Target, a bacterial VOC domain-containing protein: MKFTLVGMAVAAESPAASAAWFAEHFGFVVGVDLGWYVNTQHAEHPNLSLDFVQRDHASWPAVTRGRTVAGTLLAFLVADVDAEFARLSAAGLEVVLPPVTEPWGQRRFQLAGPDGLLVEVLQAVAPDPQWLAENGLGA

Starting antibody Fv: VH: QVQLVQSGAEVKKPGASVKVSCKAFGYPFLLYLIHWVRQAPGQGLEWVGWINTNDGATNYAQKFQGRVTMTRDTSISTAYMELSRLRSDDTAVYYCARSQRTYLGFHFLDYWGQGTMVTVSS VL: DIQMTQSPSSVSASVGDRVTIACRASQSISIWVNWYQQRPGKAPQLLIYAANRLQSGVPSRFSGSGSGTDFTLTINSLQPEDFATYYCQQGQSDPLTFGGGTKLEIK

The predicted pose of the binder on its target:
């Protein structure tokens, strides 16, 4: 498959409010706003689109209409996860997983995003050598 | 502030080529298509084509296919339109304008350059 | 290609009047019509996108309506600066096509 844009449409109670949340905290740029649909993009990632569609809008299949976001996590790999945690927690965002270093080589935290969307921020770090040895991955 | 600034007026003879530039300011250049639209004296607006500033892909109106080339230089946020084998009926003001790339696949031209007059006469 | 038919080709009106400009698409374009204002000697400027959405900075006296094939631009309480030519444009599919324009003259 060749494509020029990858995007995700997220069910939102208020598309404008959800778009503003990502614009303010994650550096997204609000694009097209139709009221029931708001597009966002990121200047450093021009092939990515994050869109918000009012959850009751008829463009959703009837079976999915009116639902909140479930079973979905949006993840951001960053250079300094602790700096981002300091910034985002100071801005008052709801933390659902505090920063933790995972033995497989990630330091990560999770936030409650709009309408049930989980948001993870993570940094690659050196794996725990003992964990690697116990799992047959050590040098 | 979003702004598109175009190169100055050009006077050309039939058979020549012209290259018009459009420099973008105040927005993420790679997120938008650049369209070219022309207007002959006393006439309406005619779409020439667009360029995707991110990957360089283009789409041209059929009547310009084979005579128009659209390019961009992402390092200076500038789009170009070159029209070759000019004829007197290519005399027009050439505008650049931007549209957002969206899933919905529709285009609206929210900001326009000031226009570049191209005059083709013997 | 989708043809856009615009009417009237010109209209004269007084300051304070309501003016309505019509645009018809040769096939359904859903809500994907845009409206532009072009003052003499200037580039076009976006007024309305997606049939009824006001562009930022456009006065609320401008409004748009319609869906499918029939669309209107309405200017309430006409002002002297509204003297211009108005164009509709379909944005649904390439090639983008414009209406023939409506020249608005202020008496």
């Amino acid at each position: 498959m060749k494509f020029t844009l990858v995007g995700m449409a997220v069910a939102a109670e208020s598309p404008a409010a959800s778009a503003a949340w990502f614009a303010e905290h994650f550096g997204f740029v609000v694009g097209v706003d139709l009221g029931w649909y708001v597009n966002t993009q990121h200047a450093e990632h021009p092939n990515l689109s994050l869109d918000f569609v009012q959850r009751d809008h008829a463009s959703w299949p009837a079976v999915t209409r009116g639902r909140t976001v479930a079973g979905t996590l949006l993840a951001f790999l960053v250079a300094d996860v602790d700096a981002e945690f300091a910034r985002l927690s100071a801005a008052g965002l709801e933390v659902v997983l505090p920063p933790v270093t995972e033995p497989w080589g990630q330091r990560r935290f999770q936030l409650a995003g709009p309408d049930g969307l989980l948001v993870e921020v993570l940094q690659a770090v050196a794996p725990d050598p003992q964990w690697l040895a116990e799992n047959g991955l050590g040098a | 502030q979003v702004q598109l600034v175009q190169s100055g007026a050009e006077v050309k003879k039939p058979g020549a080529s012209v290259k018009v530039s459009c420099k973008a300011f105040g927005y993420p250049f790679l997120l938008y298509l650049i369209h070219w639209v022309r207007q002959a004296p006393g006439q309406g607006l005619e779409w020439v084509g667009w360029i995707n500033t991110n990957d360089g892909a283009t789409n041209y109106a059929q009547k310009f296919q084979g005579r128009v080339t659209m390019t961009r230089d992402t390092s200076i946020s500038t789009a170009y339109m070159e029209l070759s084998r000019l004829r007197s009926d290519d005399t027009a003001v050439y505008y650049c304008a931007r549209s957002q790339r969206t899933y919905l696949g529709f285009h609206f031209l929210d900001y326009w350059g000031q226009g570049t007059m191209v005059t083709v006469s013997s | 290609d989708i043809q856009m038919t615009q009417s009237p080709s010109s209209v004269s009106a007084s300051v304070g009047d309501r003016v309505t400009i019509a645009c018809r698409a040769s096939q359904s374009i859903s809500i994907w019509v845009n409206w532009y204002q072009q003052r003499p000697g200037k580039a076009p400027q976006l007024l309305i996108y997606a049939a009824n959405r006001l562009q930022s900075g456009v006065p609320s006296r401008f409004s748009g309506s319609g869906s499918g094939t029939d669309f209107t631009l309405t200017i309430n309480s006409l002002q002297p600066e509204d003297f211009a030519t108005y164009y509709c444009q379909q944005g649904q599919s390439d090639p983008l096509t414009f209406g023939g324009g409506t020249k608005l003259e202020i008496k």

The site covers target strands that include V6, G7, V29 to V32, Y37, N39 to Q41, S49 and D51, with neighboring loops around L5, D33, A43 and P46. CDR-H3 lies against the strands, CDR-H1 and CDR-H2 meet the P46 loop, and VL meets the D33 loop. Binder residues carry a VH or VL label, the rest belong to the target, and numbering is sequential along each chain. All structures and binding effects here are computed, not measured.

Step 1 applies VH L31N/VL Y49K, and the variant ranks lower than the start, which remains the parent. In the parent, VH L31 in CDR-H1 rests against target Q41, H42, A43 and P46, while the framework residue VL Y49 hydrogen-bonds to the D33 backbone. The variant cannot be placed reliably on the target, so its contacts offer no explanation.

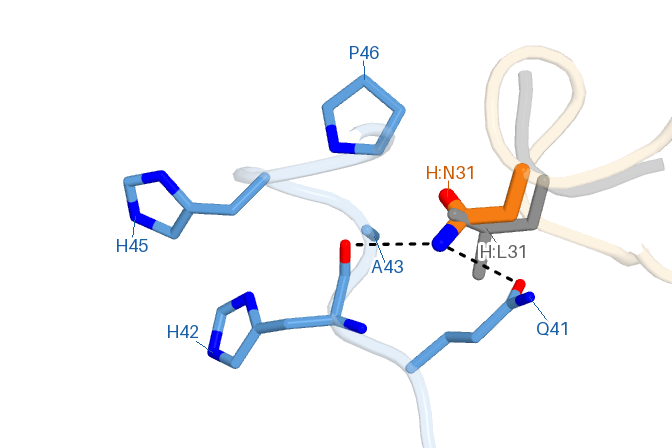
VH L31N near target Q41, H42, A43 and P46, with the old side chain in gray, the new one in orange and target residues in blue. Throughout, dashed lines are the polar contacts of just the one model drawn; the text counts only contacts that most of the models share.

In step 2, VH Y103F, computed binding goes up. The CDR-H3 tyrosine hydrogen-bonds to the backbone of target G7 and M8 and lies against G7 and D51. Phenylalanine gives up those bonds and settles against L5, V6, G7 and S49, while VH T102 gains contact with N39. A plausible reading is that the ring fits this surface better with no hydroxyl to accommodate. This variant becomes the parent.

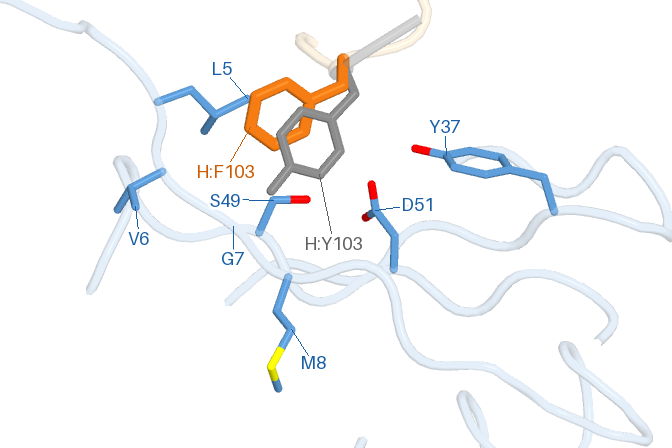
VH Y103F beside target L5, V6, G7, M8, S49 and D51.

Step 3, VH T102K/L104V, is computed to be strongly unfavorable. Lysine trades the threonine's packing against target V32 and N39 for a salt bridge to D51, and the shorter valine loses the leucine's contacts with L34 and Y37. VH F103 also loses V6 and S49, and VH Q100 its bond to the V32 backbone. The new charge pair apparently cannot repay this disruption along CDR-H3.

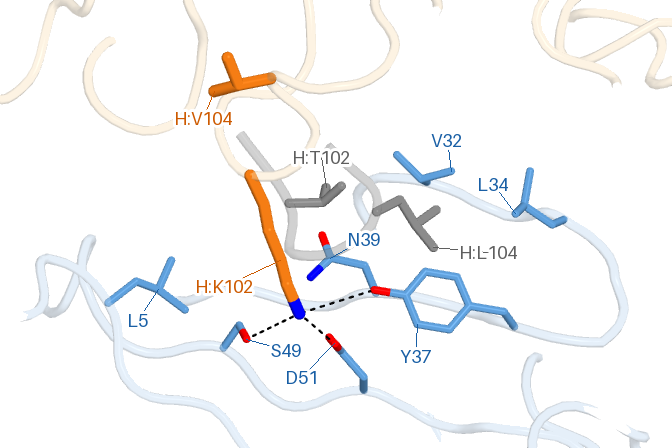
VH T102K/L104V with target V32, L34, Y37, N39 and D51.

With VH F103Y/VL Y49R in step 4, the design ranks far lower. The changes replace the phenyl ring lying on target L5, V6, G7 and S49 and the tyrosine that engages D33 and L34, and the resulting pose is too uncertain to read. Undoing step 2 probably explains part of the drop. Its size suggests that a positive side chain in place of VL Y49 also costs something, as it may in step 1, though neither step isolates this.

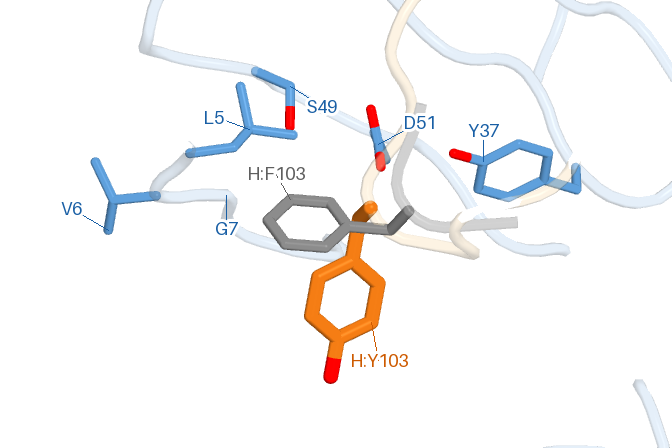
VH F103Y among target L5, V6, G7, S49 and D51.

Step 5 introduces VH L30G/R101I, and computed binding goes down sharply. Both original residues engage target P46, the leucine by packing and the arginine through a hydrogen bond to its backbone. Glycine only grazes the proline, and the isoleucine instead uses its own backbone to bond to Q41. A looser hold on the P46 loop is a likely cause, with each change's share unknown.

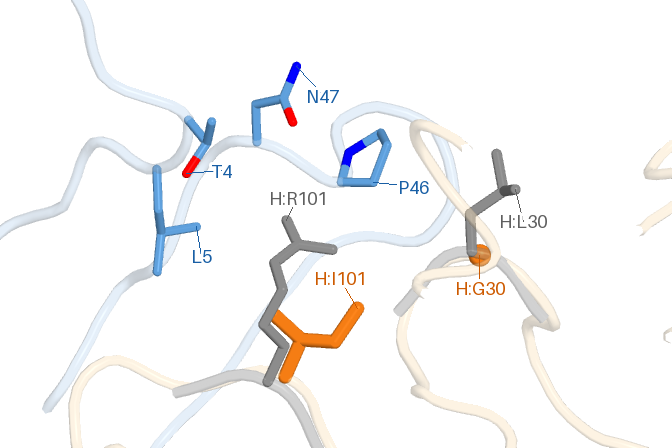
VH L30G/R101I near target T4, L5, P46 and N47.

Step 6, VH N52D/F108I, ranks higher, and both changes pass into the parent. VH position 52 in CDR-H2 has no persistent target contact as either asparagine or aspartate. VH I108 in CDR-H3 touches target V32, just as the phenylalanine does. The contacts do not explain the gain, and neither change can take the credit alone.

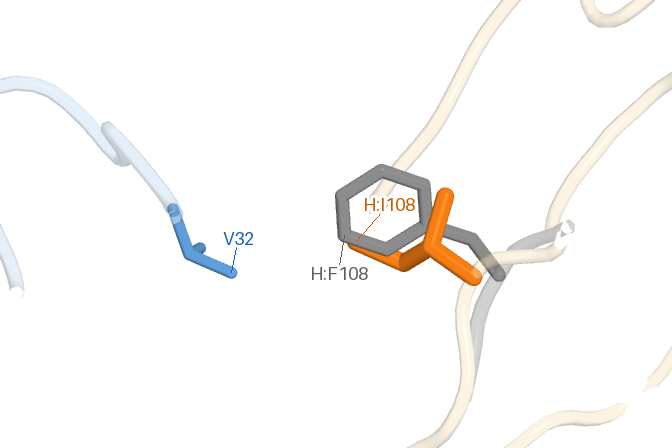
VH F108I next to target V32.

For VH F103W/VL D94L, step 7, computed binding goes down. Tryptophan keeps target L5, V6 and G7 but loses S49, and VH T102 comes away from N39. VL position 94 in CDR-L3 makes no lasting contact in either form. The indole may be too bulky for this spot, although an indirect effect of the VL change remains possible.

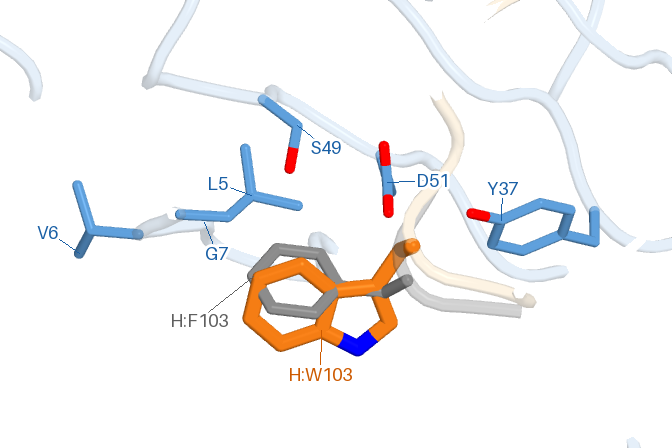
VH F103W with target L5, V6, G7 and S49.

Step 8 pairs VH F106V/VL R53V and is computed to be unfavorable. VL R53 in CDR-L2 forms a salt bridge with target D33, bonds to the backbone of D33 and L34, and leans on L34; valine merely brushes D33. VH F106 has only a marginal contact with V32, which its replacement lacks. The visible loss is mostly on the VL side, but the two effects are not separated.

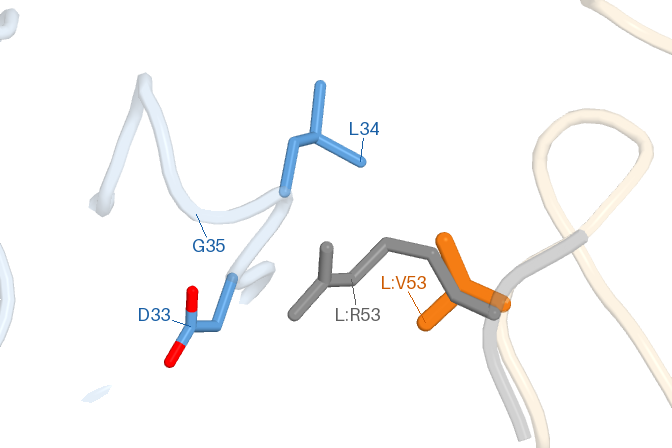
VL R53V beside target D33, L34 and G35.

VH F103K, alone in step 9, ranks lower than the parent. Lysine exchanges the ring's packing against target L5, V6, G7 and S49 for a salt bridge to D51, and VH F106 gains packing against V32. As in step 3, pairing with D51 seems a poor substitute for packing, perhaps because the charged groups must shed water to meet.

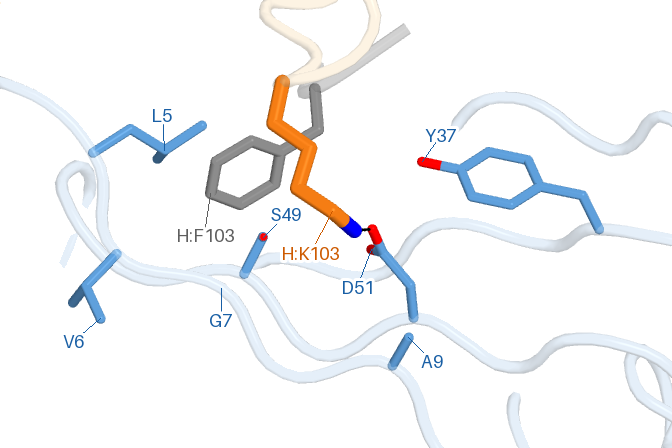
VH F103K near target L5, V6, G7, S49 and D51.

Step 10 is VH L31Y, and computed binding goes down by a wide margin. Leucine in this parent touches target V29, Q41, H42, A43 and P46. Tyrosine keeps only Q41, adding a hydrogen bond to its backbone, and VH N54 loses contact with P46. The long, flat ring probably cannot nestle against the loop as the branched leucine does.

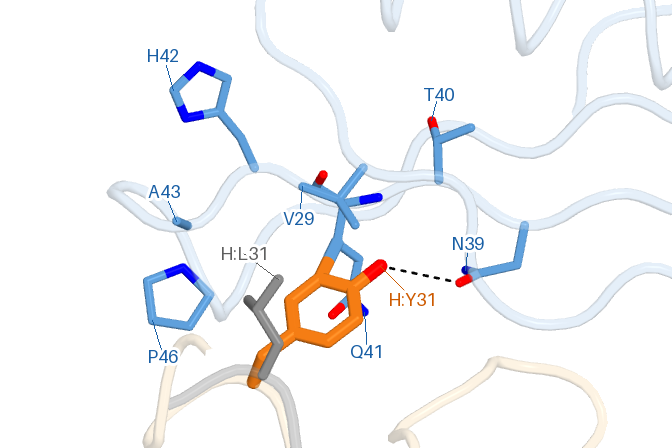
VH L31Y with target V29, Q41, H42, A43 and P46.

Step 11, VH N54I, leaves computed binding about level, and the parent stays. This CDR-H2 asparagine touches target P46 and hydrogen-bonds to N47, whereas isoleucine packs against both. Elsewhere, VH R101 gains L5 and VH L31 loses H42. Polar and nonpolar contacts appear to trade about evenly here.

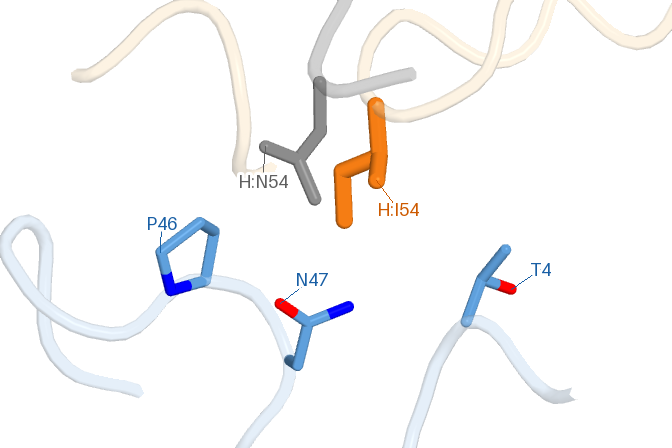
VH N54I beside target T4, P46 and N47.

The step 12 variant, VH L31Q/F103Q, ranks far below the parent. VH Q31 keeps target Q41 and P46 and bonds to the H42 backbone, but loses V29 and A43. VH Q103 gives up L5 and V6, lies against G7 and D51, and hydrogen-bonds to S49, D51 and the M8 backbone. VL R53 loses its salt bridge, while VH R101 and VH F106 gain some packing. Taken together, the new hydrogen bonds seem unable to replace the nonpolar fit of the original side chains.

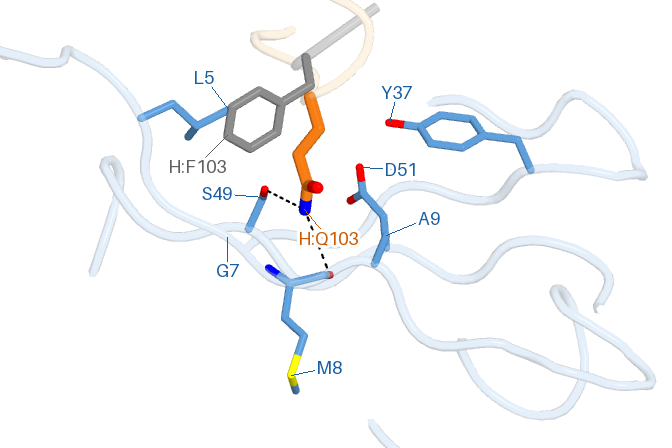
VH F103Q among target L5, G7, M8, S49 and D51.

In step 13, VL R53M ranks about the same as the parent and is not kept. Methionine retains packing against target L34 without the arginine's D33 salt bridge or backbone bonds, and VH Q100 loses its bond to V32. Those polar contacts therefore seem to add little net benefit. The drop in step 8 may instead reflect lost L34 packing, VH F106V, or both.

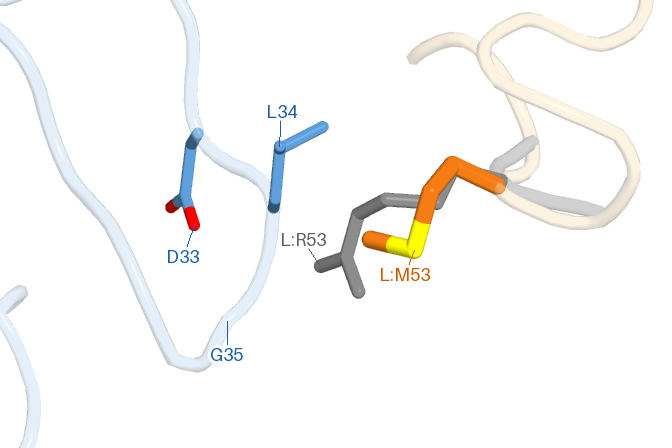
VL R53M next to target D33, L34 and G35.

Step 14, VH L31D, is computed to be highly unfavorable. Of the leucine's contacts with target V29, Q41, H42, A43 and P46, aspartate retains only Q41, and a new contact between VH R101 and L5 does not compensate. A short, charged side chain is probably ill suited to covering valine, alanine and proline. Together with step 10, this points to a need for both nonpolar character and a matching shape.

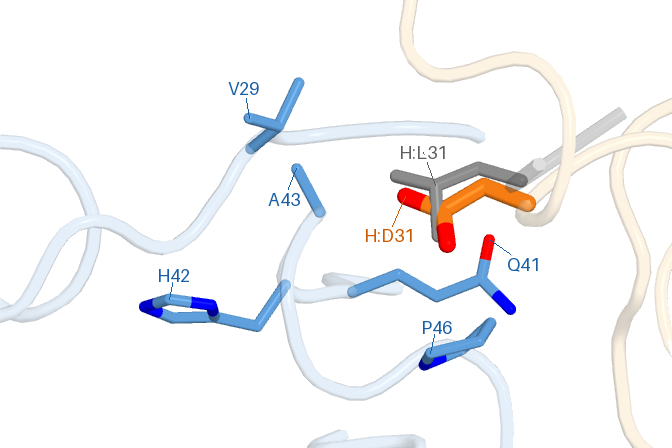
VH L31D near target V29, Q41, H42, A43 and P46.

Step 15 makes the change VH Q100R, and computed binding goes up. In the parent, this CDR-H3 glutamine touches target G31 and bonds to the V32 backbone. Arginine lies along G31 and V32 and hydrogen-bonds to N39, Q41 and the V29 backbone. VH P28 also gains V29, and VH R101 gains L5. No salt bridge forms, so the benefit likely comes from a long side chain that packs while its tip donates hydrogen bonds. The change is kept.

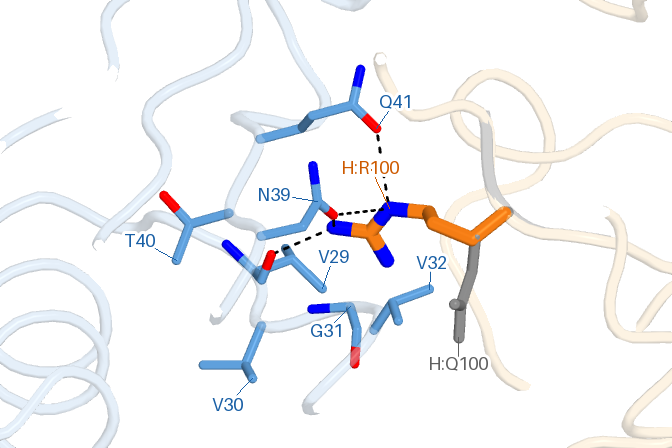
VH Q100R with target V29, G31, V32, N39 and Q41.

The best design overall carries VH N52D/Q100R/Y103F/F108I with VL unchanged. It ranks far higher than the start, and its interface is predicted with confidence.

Final sequences: VH: QVQLVQSGAEVKKPGASVKVSCKAFGYPFLLYLIHWVRQAPGQGLEWVGWIDTNDGATNYAQKFQGRVTMTRDTSISTAYMELSRLRSDDTAVYYCARSRRTFLGFHILDYWGQGTMVTVSS VL: DIQMTQSPSSVSASVGDRVTIACRASQSISIWVNWYQQRPGKAPQLLIYAANRLQSGVPSRFSGSGSGTDFTLTINSLQPEDFATYYCQQGQSDPLTFGGGTKLEIK

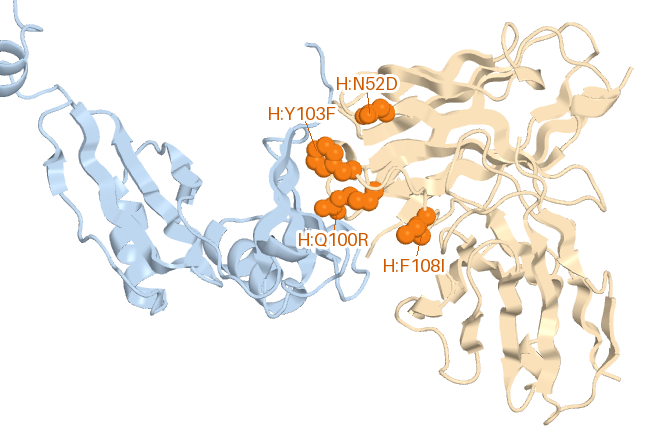
The whole final complex, with the target in pale blue, the binder in pale orange and side chains that differ from the start as orange spheres.

Against this target, the predictions favor close nonpolar packing from leucine at VH 31, on target V29 and the Q41 to P46 stretch, and from phenylalanine at VH 103, on L5 to G7 and S49. They also favor arginine at VH 100, reaching across G31 and V32 to polar partners. VH D52 and VH I108 are supported only as a pair. VH 54 tolerates isoleucine and VL 53 methionine, each of which preserves packing on its target loop.

The predictions disfavor tyrosine or aspartate at VH 31, tyrosine or lysine at VH 103, and giving up packing to gain a bond to target D51. Evidence from paired changes is less direct, but it argues against amides at VH 31 and glutamine or tryptophan at VH 103, and for retaining VH L30, VH R101, VH T102, VH L104 and VL Y49.